The target was FliS from Pseudomonadota, a secretion chaperone for flagellin. Its site was a helical surface with a hydrophobic patch bordered by acidic and other polar side chains.

Target sequence: MFTHTTNPAAAYRSGGIEAEALGSSPHGLIVMLFNGALLSINLAKAHMLEGKTSAKAESINKAIDIIGSGLRAALNIKEGGELAQNLDDLYEYIVMLLLKANLNNDATILDEAYRLLADIGSAWTELGQKQATAKP

Starting nanobody (VHH): QVQLVESGGGLVQAGGSLRLSCAASGSTFSIYVMGWYRQAPGKQRELVAAILRRGFTVYGDFVKGRFTISRGNAKNTVYLQMNSLSVEDTAVYYCAAALSPYRLFSPDYWGQGTQVTVSS

In silico complex, binder last:
């Protein structure tokens, strides 16, 4: 339980996730994490365009938290090899984009972060569909 | 716990350069996201630059390519190279460490600060 830095239950509920994400979480929970982060980025863009600076910052921070505490924490870096390491690098890059967008109030950078994260999420959805159809 | 000590501040003529250093001790330096912040008199403290664990960097637009953040993990030190300084850059500069990137706007550990004064 992550009691001192972030309330994991609150972060996951805010992202639409009710359960803890650990290691090899079920495919559906990972998809929910992607959807929660993407929603938070969309909300941040809406708030930014409306001039709601505090709500924008809150939405960006939620997206960053979902990526870090959910998606990155769920990666099996130890056994996932190059792919898991490459995904972790991509997540770090997306977090950098979100920080930059927040700091400079730049909606174009939010669009870039959204696109990259959505691309990764689509690949995860496709992987789960492939595994389901290949089930022995 | 990490302890942060800034150095390299001082008085400099407009157009000049300074290199700030932030030495970290007490904990494994490489696990932190590091940032440089500044606070001019009567202003809110603002993020100038940050460097993530994997080396990605973020800068405020006001930097306009004039500053460069870097880190030397072997020396447990983060740097801010400041070029083309102007009077508007006059402030106390703070180093800070965060356990996660979203904490950069409320860092976990702060240094004492170093004064940078740019004269015209």
């Amino acid at each position: 339980m992550f009691t001192h830095t972030t309330n994991p239950a609150a972060a996951y509920r805010s992202g639409g996730i009710e359960a803890e994400a650990l290691g090899s979480s079920p495919h559906g929970l990972i998809v929910m994490l992607f959807n929660g982060a993407l929603l938070s980025i969309n909300l941040a863009k809406a708030h930014m365009l409306e001039g709601k600076t505090s709500a924008k910052a809150e939405s960006i921070n939620k997206a960053i938290d979902i990526i870090g505490s959910g998606l990155r924490a769920a990666l099996n870096i130890k056994e996932g090899g190059e792919l898991a390491q490459n995904l972790d690098d991509l997540y770090e890059y997306i977090v950098m984009l979100l920080l930059k967008a927040n700091l400079n109030n730049d909606a174009t950078i939010l669009d870039e972060a959204y696109r990259l994260l959505a691309d990764i999420g689509s690949a995860w959805t496709e992987l789960g569909q492939k595994q389901a159809t290949a089930k022995p | 716990q990490v302890q942060l000590v800034e150095s390299g501040g001082g008085l400099v003529q407009a157009g000049g350069s300074l290199r700030l250093s932030c030495a970290a001790s007490g904990s494994t330096f490489s696990i932190y996201v590091m940032g440089w912040y500044r606070q001019a008199p009567g202003k809110q403290r603002e993020l100038v630059a940050a460097i993530l664990r994997r080396g990605f960097t973020v800068y405020g637009d006001f930097v306009k390519g004039r500053f460069t953040i870097s880190r030397g993990n072997a020396k447990n030190t983060v740097y801010l190279q400041m070029n083309s300084l102007s009077v508007e850059d006059t402030a106390v500069y703070y180093c800070a460490a965060a356990l996660s990137p979203y904490r950069l706007f409320s860092p976990d550990y702060w240094g004492q600060g170093t004064q940078v004064t740019v004269s015209s």

All structures and outcomes here were computed by predicting each complex and assessing its interface; none was measured. Each candidate was compared with its parent, the best design so far. Numbering runs sequentially along each chain, without an antibody scheme.

## Candidate 1

In binder CDR2, phenylalanine 56 to glycine removed a ring that lay against target Glu92, Tyr93 and Met96. The variant was predicted to be a far weaker binder than the parent. It could not be placed reliably, suggesting that the ring's packing helped anchor the loop.

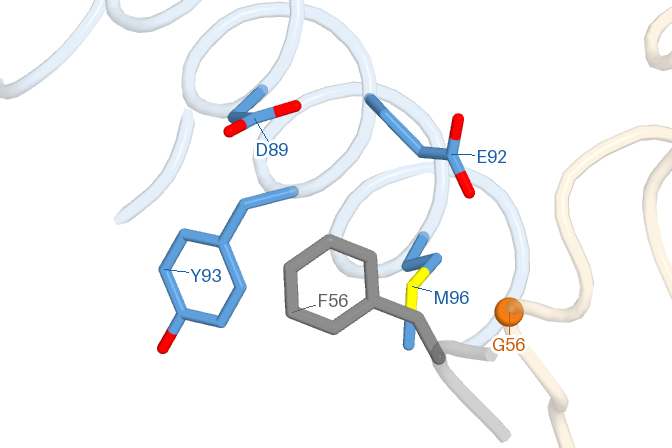
Phenylalanine 56 (gray) to glycine (orange), with target Glu92, Tyr93 and Met96 in blue. The close-ups each come from a single predicted structure, whose polar contacts are dashed; some don't hold up in repeat predictions, and the text doesn't count them.

## Candidate 2

In CDR3, proline 101 to methionine replaced a contact with target Val95. Predicted affinity was severely compromised. No dependable pose emerged; the loop may have needed proline's rigidity or compactness.

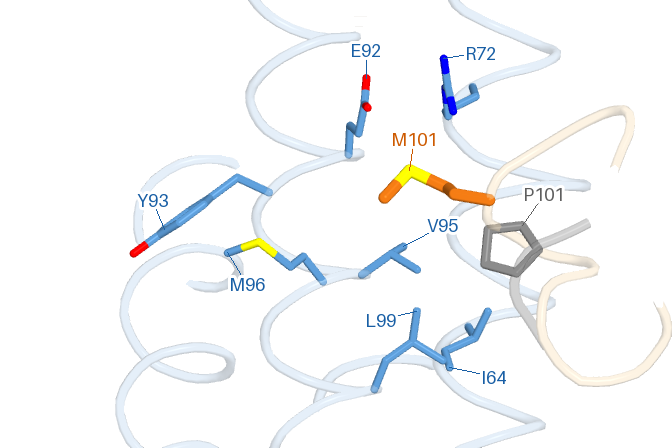
Proline 101 to methionine, near target Ile64, Val95 and Leu99.

## Candidate 3

Arginine 54 to tyrosine changed a CDR2 residue that formed a salt bridge with target Asp89 and met Glu92 through packing and a backbone hydrogen bond. Modelled association was strongly disfavored relative to the parent. The pose became uncertain, plausibly because tyrosine offered this acidic patch no positive charge.

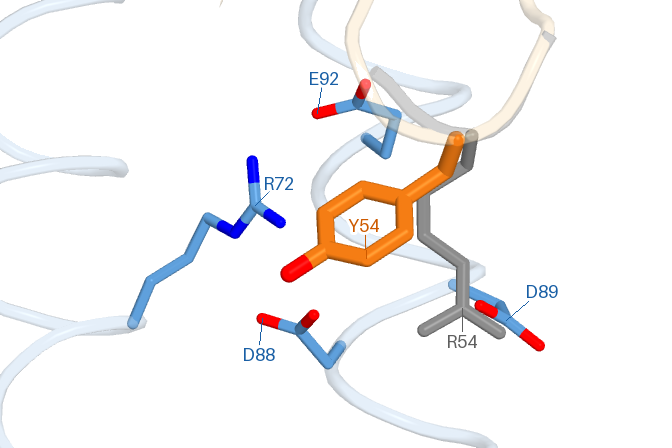
Arginine 54 to tyrosine, laid onto the parent's pose beside target Asp88, Asp89 and Glu92.

## Candidate 4

Phenylalanine 56 to aspartate exchanged the ring on target Glu92, Tyr93 and Met96 for a carboxylate. Introducing it was predicted to lower binding sharply. The complex was poorly defined; aspartate probably sacrificed nonpolar packing and may also have repelled Glu92.

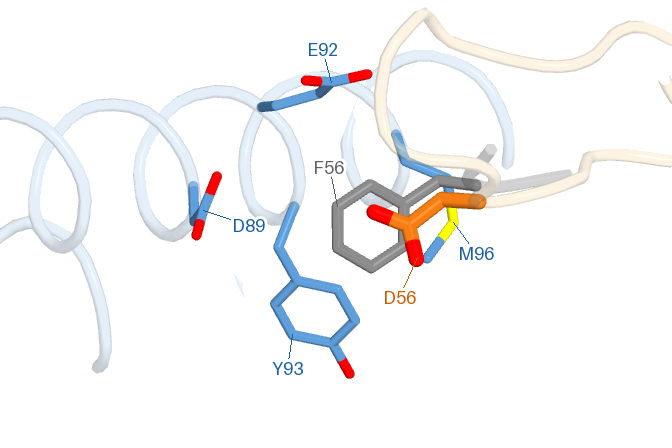
Phenylalanine 56 to aspartate, near target Glu92, Tyr93 and Met96.

## Candidate 5

Leucine 52 to tyrosine enlarged a CDR2 side chain nestled against target Glu92, Met96 and Leu99. This variant was computed to be much the weaker binder. It found no convincing placement, perhaps because the ring did not fit leucine's space.

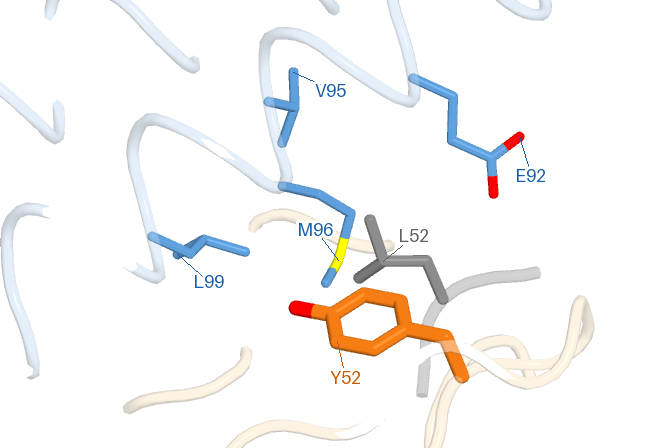
Leucine 52 to tyrosine, near target Glu92, Met96 and Leu99.

## Candidate 6

Threonine 57 to valine altered a CDR2 residue that only grazed target Met96. Expected affinity fell steeply. No reliable pose remained, which so marginal a contact did not explain.

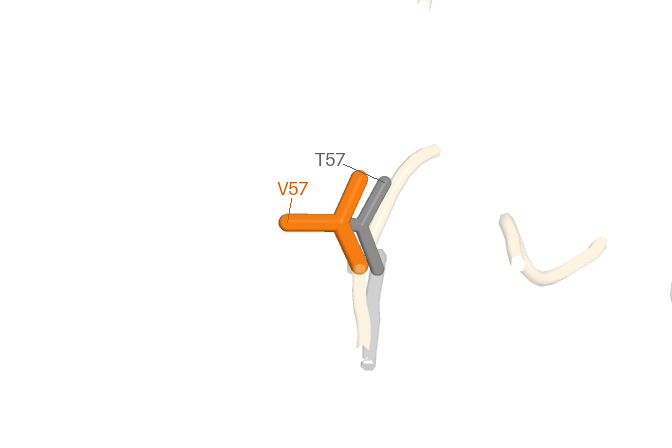
Threonine 57 to valine, with no target residue close enough to draw.

## Candidate 7

Arginine 53 to glycine removed a CDR2 positive charge close to target Arg72. Association was predicted to be heavily disfavored. The binder's position became unclear, so any relief from repulsion may have been outweighed by a more flexible loop.

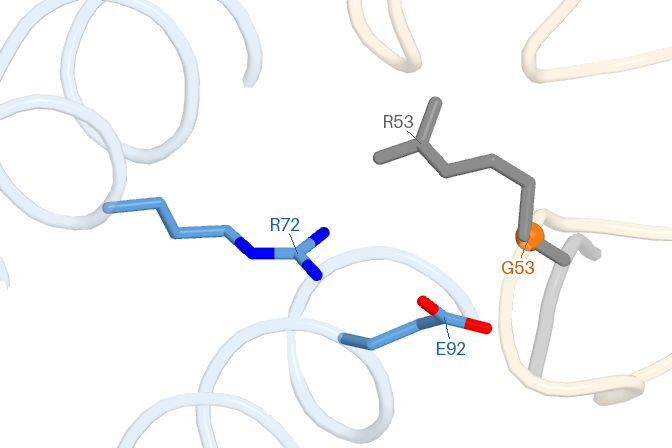
Arginine 53 to glycine, near target Arg72 and Glu92.

## Candidate 8

Phenylalanine 56 to histidine swapped the ring contacting target Glu92, Tyr93 and Met96 for a smaller, more polar one. The substitution greatly lowered computed binding. As with glycine and aspartate, the pose was unresolved, suggesting that this position needed a large hydrophobic face.

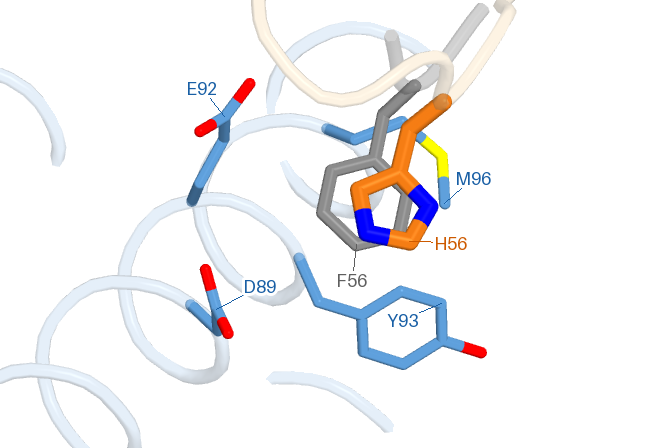
Phenylalanine 56 to histidine, near target Glu92, Tyr93 and Met96.

## Candidate 9

Leucine 99 to tryptophan changed a binder CDR3 residue with no consistent target contact. The variant was modelled as a far weaker binder. Tryptophan made no steady contact either, but binder Tyr32 gained packing and a hydrogen bond with target Arg72, while binder Val58 lost target Met96 and binder Phe105 lost target Leu99. The added bulk probably shifted the binder on the hydrophobic patch.

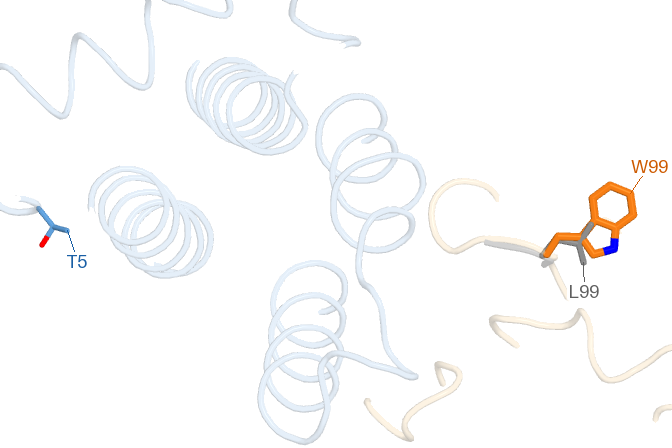
Binder leucine 99 to tryptophan, near target Thr5.

## Candidate 10

Tyrosine 102 to glutamine replaced a CDR3 ring resting on target Asn61, Ile64 and Asp65. Predicted affinity improved, and this candidate became the parent. Glutamine kept those contacts and added a hydrogen bond to Asp65. Its flexible amide likely suited this partly polar edge better.

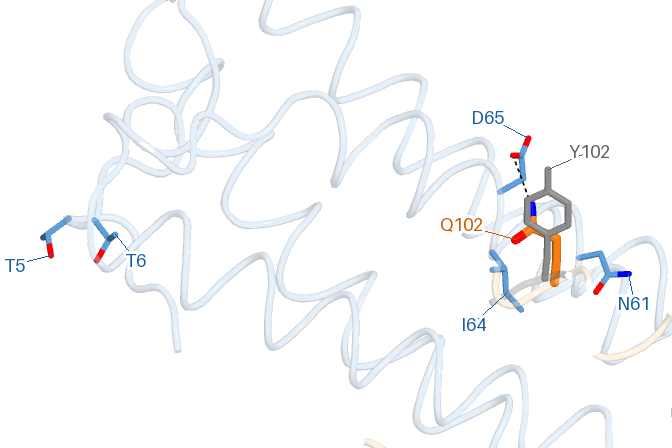
Tyrosine 102 to glutamine, near target Asn61, Ile64 and Asp65.

## Candidate 11

Valine 58 to leucine lengthened a CDR2 side chain touching target Met96, Leu99 and Lys100. Modelled association was on par with the parent, which was retained. Leucine reached the same residues, while binder Pro101 lost a contact with target Leu99. The extra carbon apparently brought no net benefit.

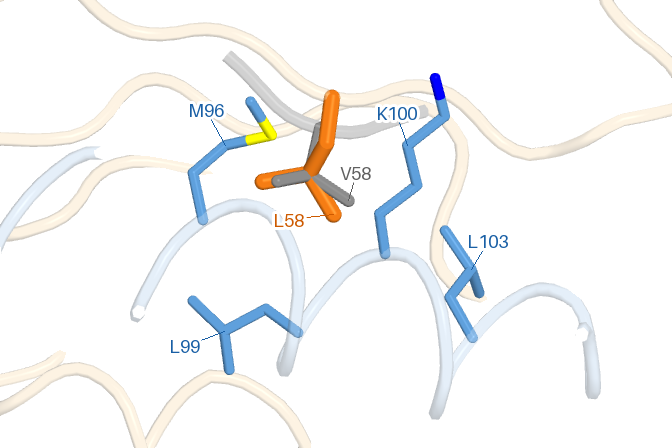
Valine 58 to leucine, near target Met96, Leu99 and Lys100.

## Candidate 12

Arginine 54 to lysine changed a residue that, in this parent, formed salt bridges with target Asp88 and Asp89, touched Glu92 and lay near Arg72. Introducing it was predicted to raise binding, and it was carried forward with Gln102. Lysine remained near Arg72, kept the salt bridges, and added packing against both aspartates and a backbone hydrogen bond to Glu92. Binder Arg53 also gained a backbone hydrogen bond to target Glu92. The smaller cation may have let the loop settle closer.

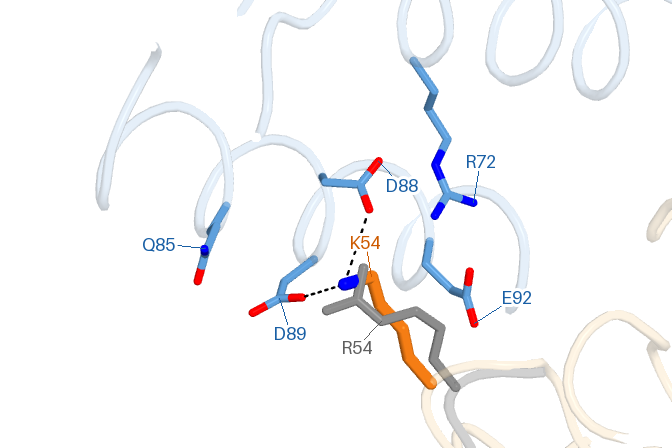
Arginine 54 to lysine, near target Arg72, Asp88, Asp89 and Glu92.

## Candidate 13

Leucine 52 to isoleucine moved the branch point of the side chain against target Glu92, Met96 and Leu99. The variant was predicted to be far weaker than the parent. Isoleucine and binder Val58 both lost target Leu99, and backbone hydrogen bonds from binder Arg53 to target Glu92 and binder Tyr59 to target Asn104 disappeared. Binder Tyr32 gained hydrogen bonds to target Arg72 and Glu92, apparently without compensating. Together with the tyrosine result, this suggested a need for leucine's particular shape.

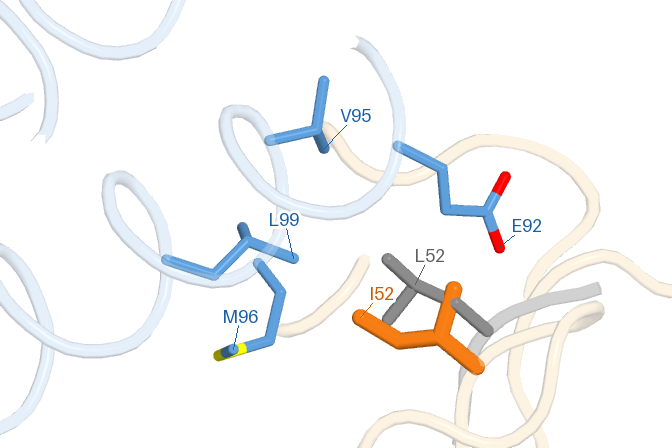
Leucine 52 to isoleucine, near target Glu92, Met96 and Leu99.

## Candidate 14

Lysine 54 to asparagine put a neutral amide where the parent paired with target Asp88 and Asp89 and contacted Glu92. Computed affinity was badly compromised. Asparagine kept the packing and backbone hydrogen bond with Glu92 but lost both aspartates. As with tyrosine, the missing positive charge was the likely cause.

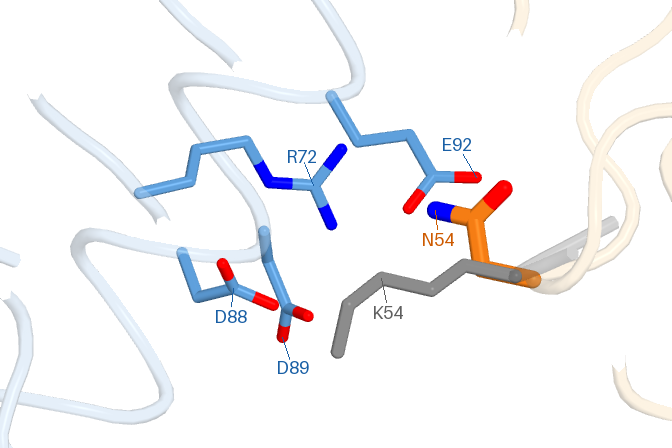
Lysine 54 to asparagine, near target Asp88, Asp89 and Glu92.

## Candidate 15

Leucine 104 to phenylalanine enlarged a CDR3 side chain lying on target Leu99. Predicted association was disfavored relative to the parent. The ring still touched Leu99, but binder Val58 no longer did, and binder Tyr59 and Asp61 lost their backbone hydrogen bonds to target Asn104. The bulkier group may have tilted the binder away from that edge.

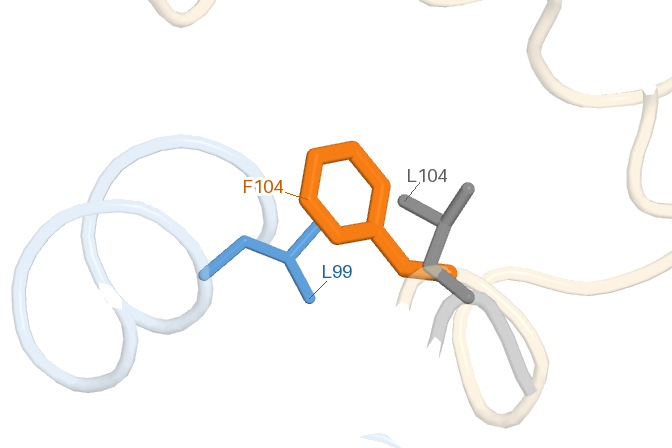
Leucine 104 to phenylalanine, near target Leu99.

## Candidate 16

Leucine 52 to tryptophan placed an indole where leucine met target Glu92, Met96 and Leu99. The substitution was expected to lower binding drastically. No trustworthy pose resulted, consistent with a closely fitted space that had also disfavored tyrosine and isoleucine.

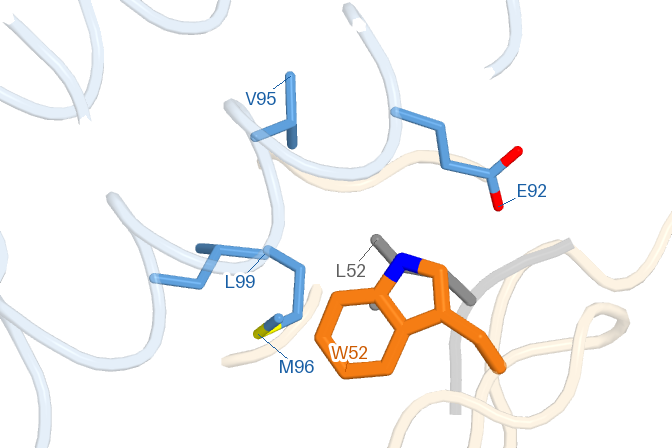
Leucine 52 to tryptophan, near target Glu92, Met96 and Leu99.

## The resulting design

Candidate 12 was the best overall, carrying tyrosine 102 to glutamine and arginine 54 to lysine. It was predicted to bind far better than the start, with a confidently modelled interface.

Final sequence: QVQLVESGGGLVQAGGSLRLSCAASGSTFSIYVMGWYRQAPGKQRELVAAILRKGFTVYGDFVKGRFTISRGNAKNTVYLQMNSLSVEDTAVYYCAAALSPQRLFSPDYWGQGTQVTVSS

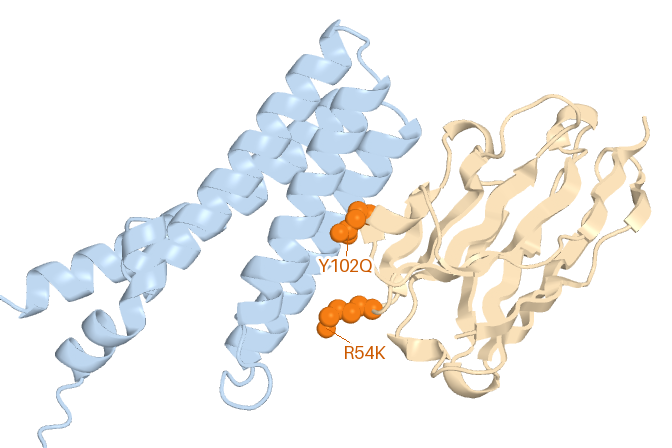
The final complex, with the target pale blue, the binder pale orange, and binder Lys54 and Gln102 as orange spheres.

## What the predictions favored

The predictions favored closely fitted nonpolar side chains over target Tyr93, Val95, Met96 and Leu99. On the binder, that meant leucine at 52, phenylalanine at 56, valine or leucine at 58, proline at 101 and leucine at 104. Around this core, they favored a cation at binder position 54, preferably lysine, for target Asp88 and Asp89, and glutamine at binder position 102 to hydrogen-bond with target Asp65. Binder Leu47 and Phe105 added packing, and binder Tyr59 and Asp61 held target Asn104, though these positions were never varied.

The changes to avoid in the binder, by these predictions, were a neutral residue at 54, a small or polar one at 56, altered branching at 52, and aromatic bulk at 52, 99 or 104. Binder Arg53, Thr57 and Leu99 also appeared worth keeping, since each substitution tried there was costly despite little direct packing on the target.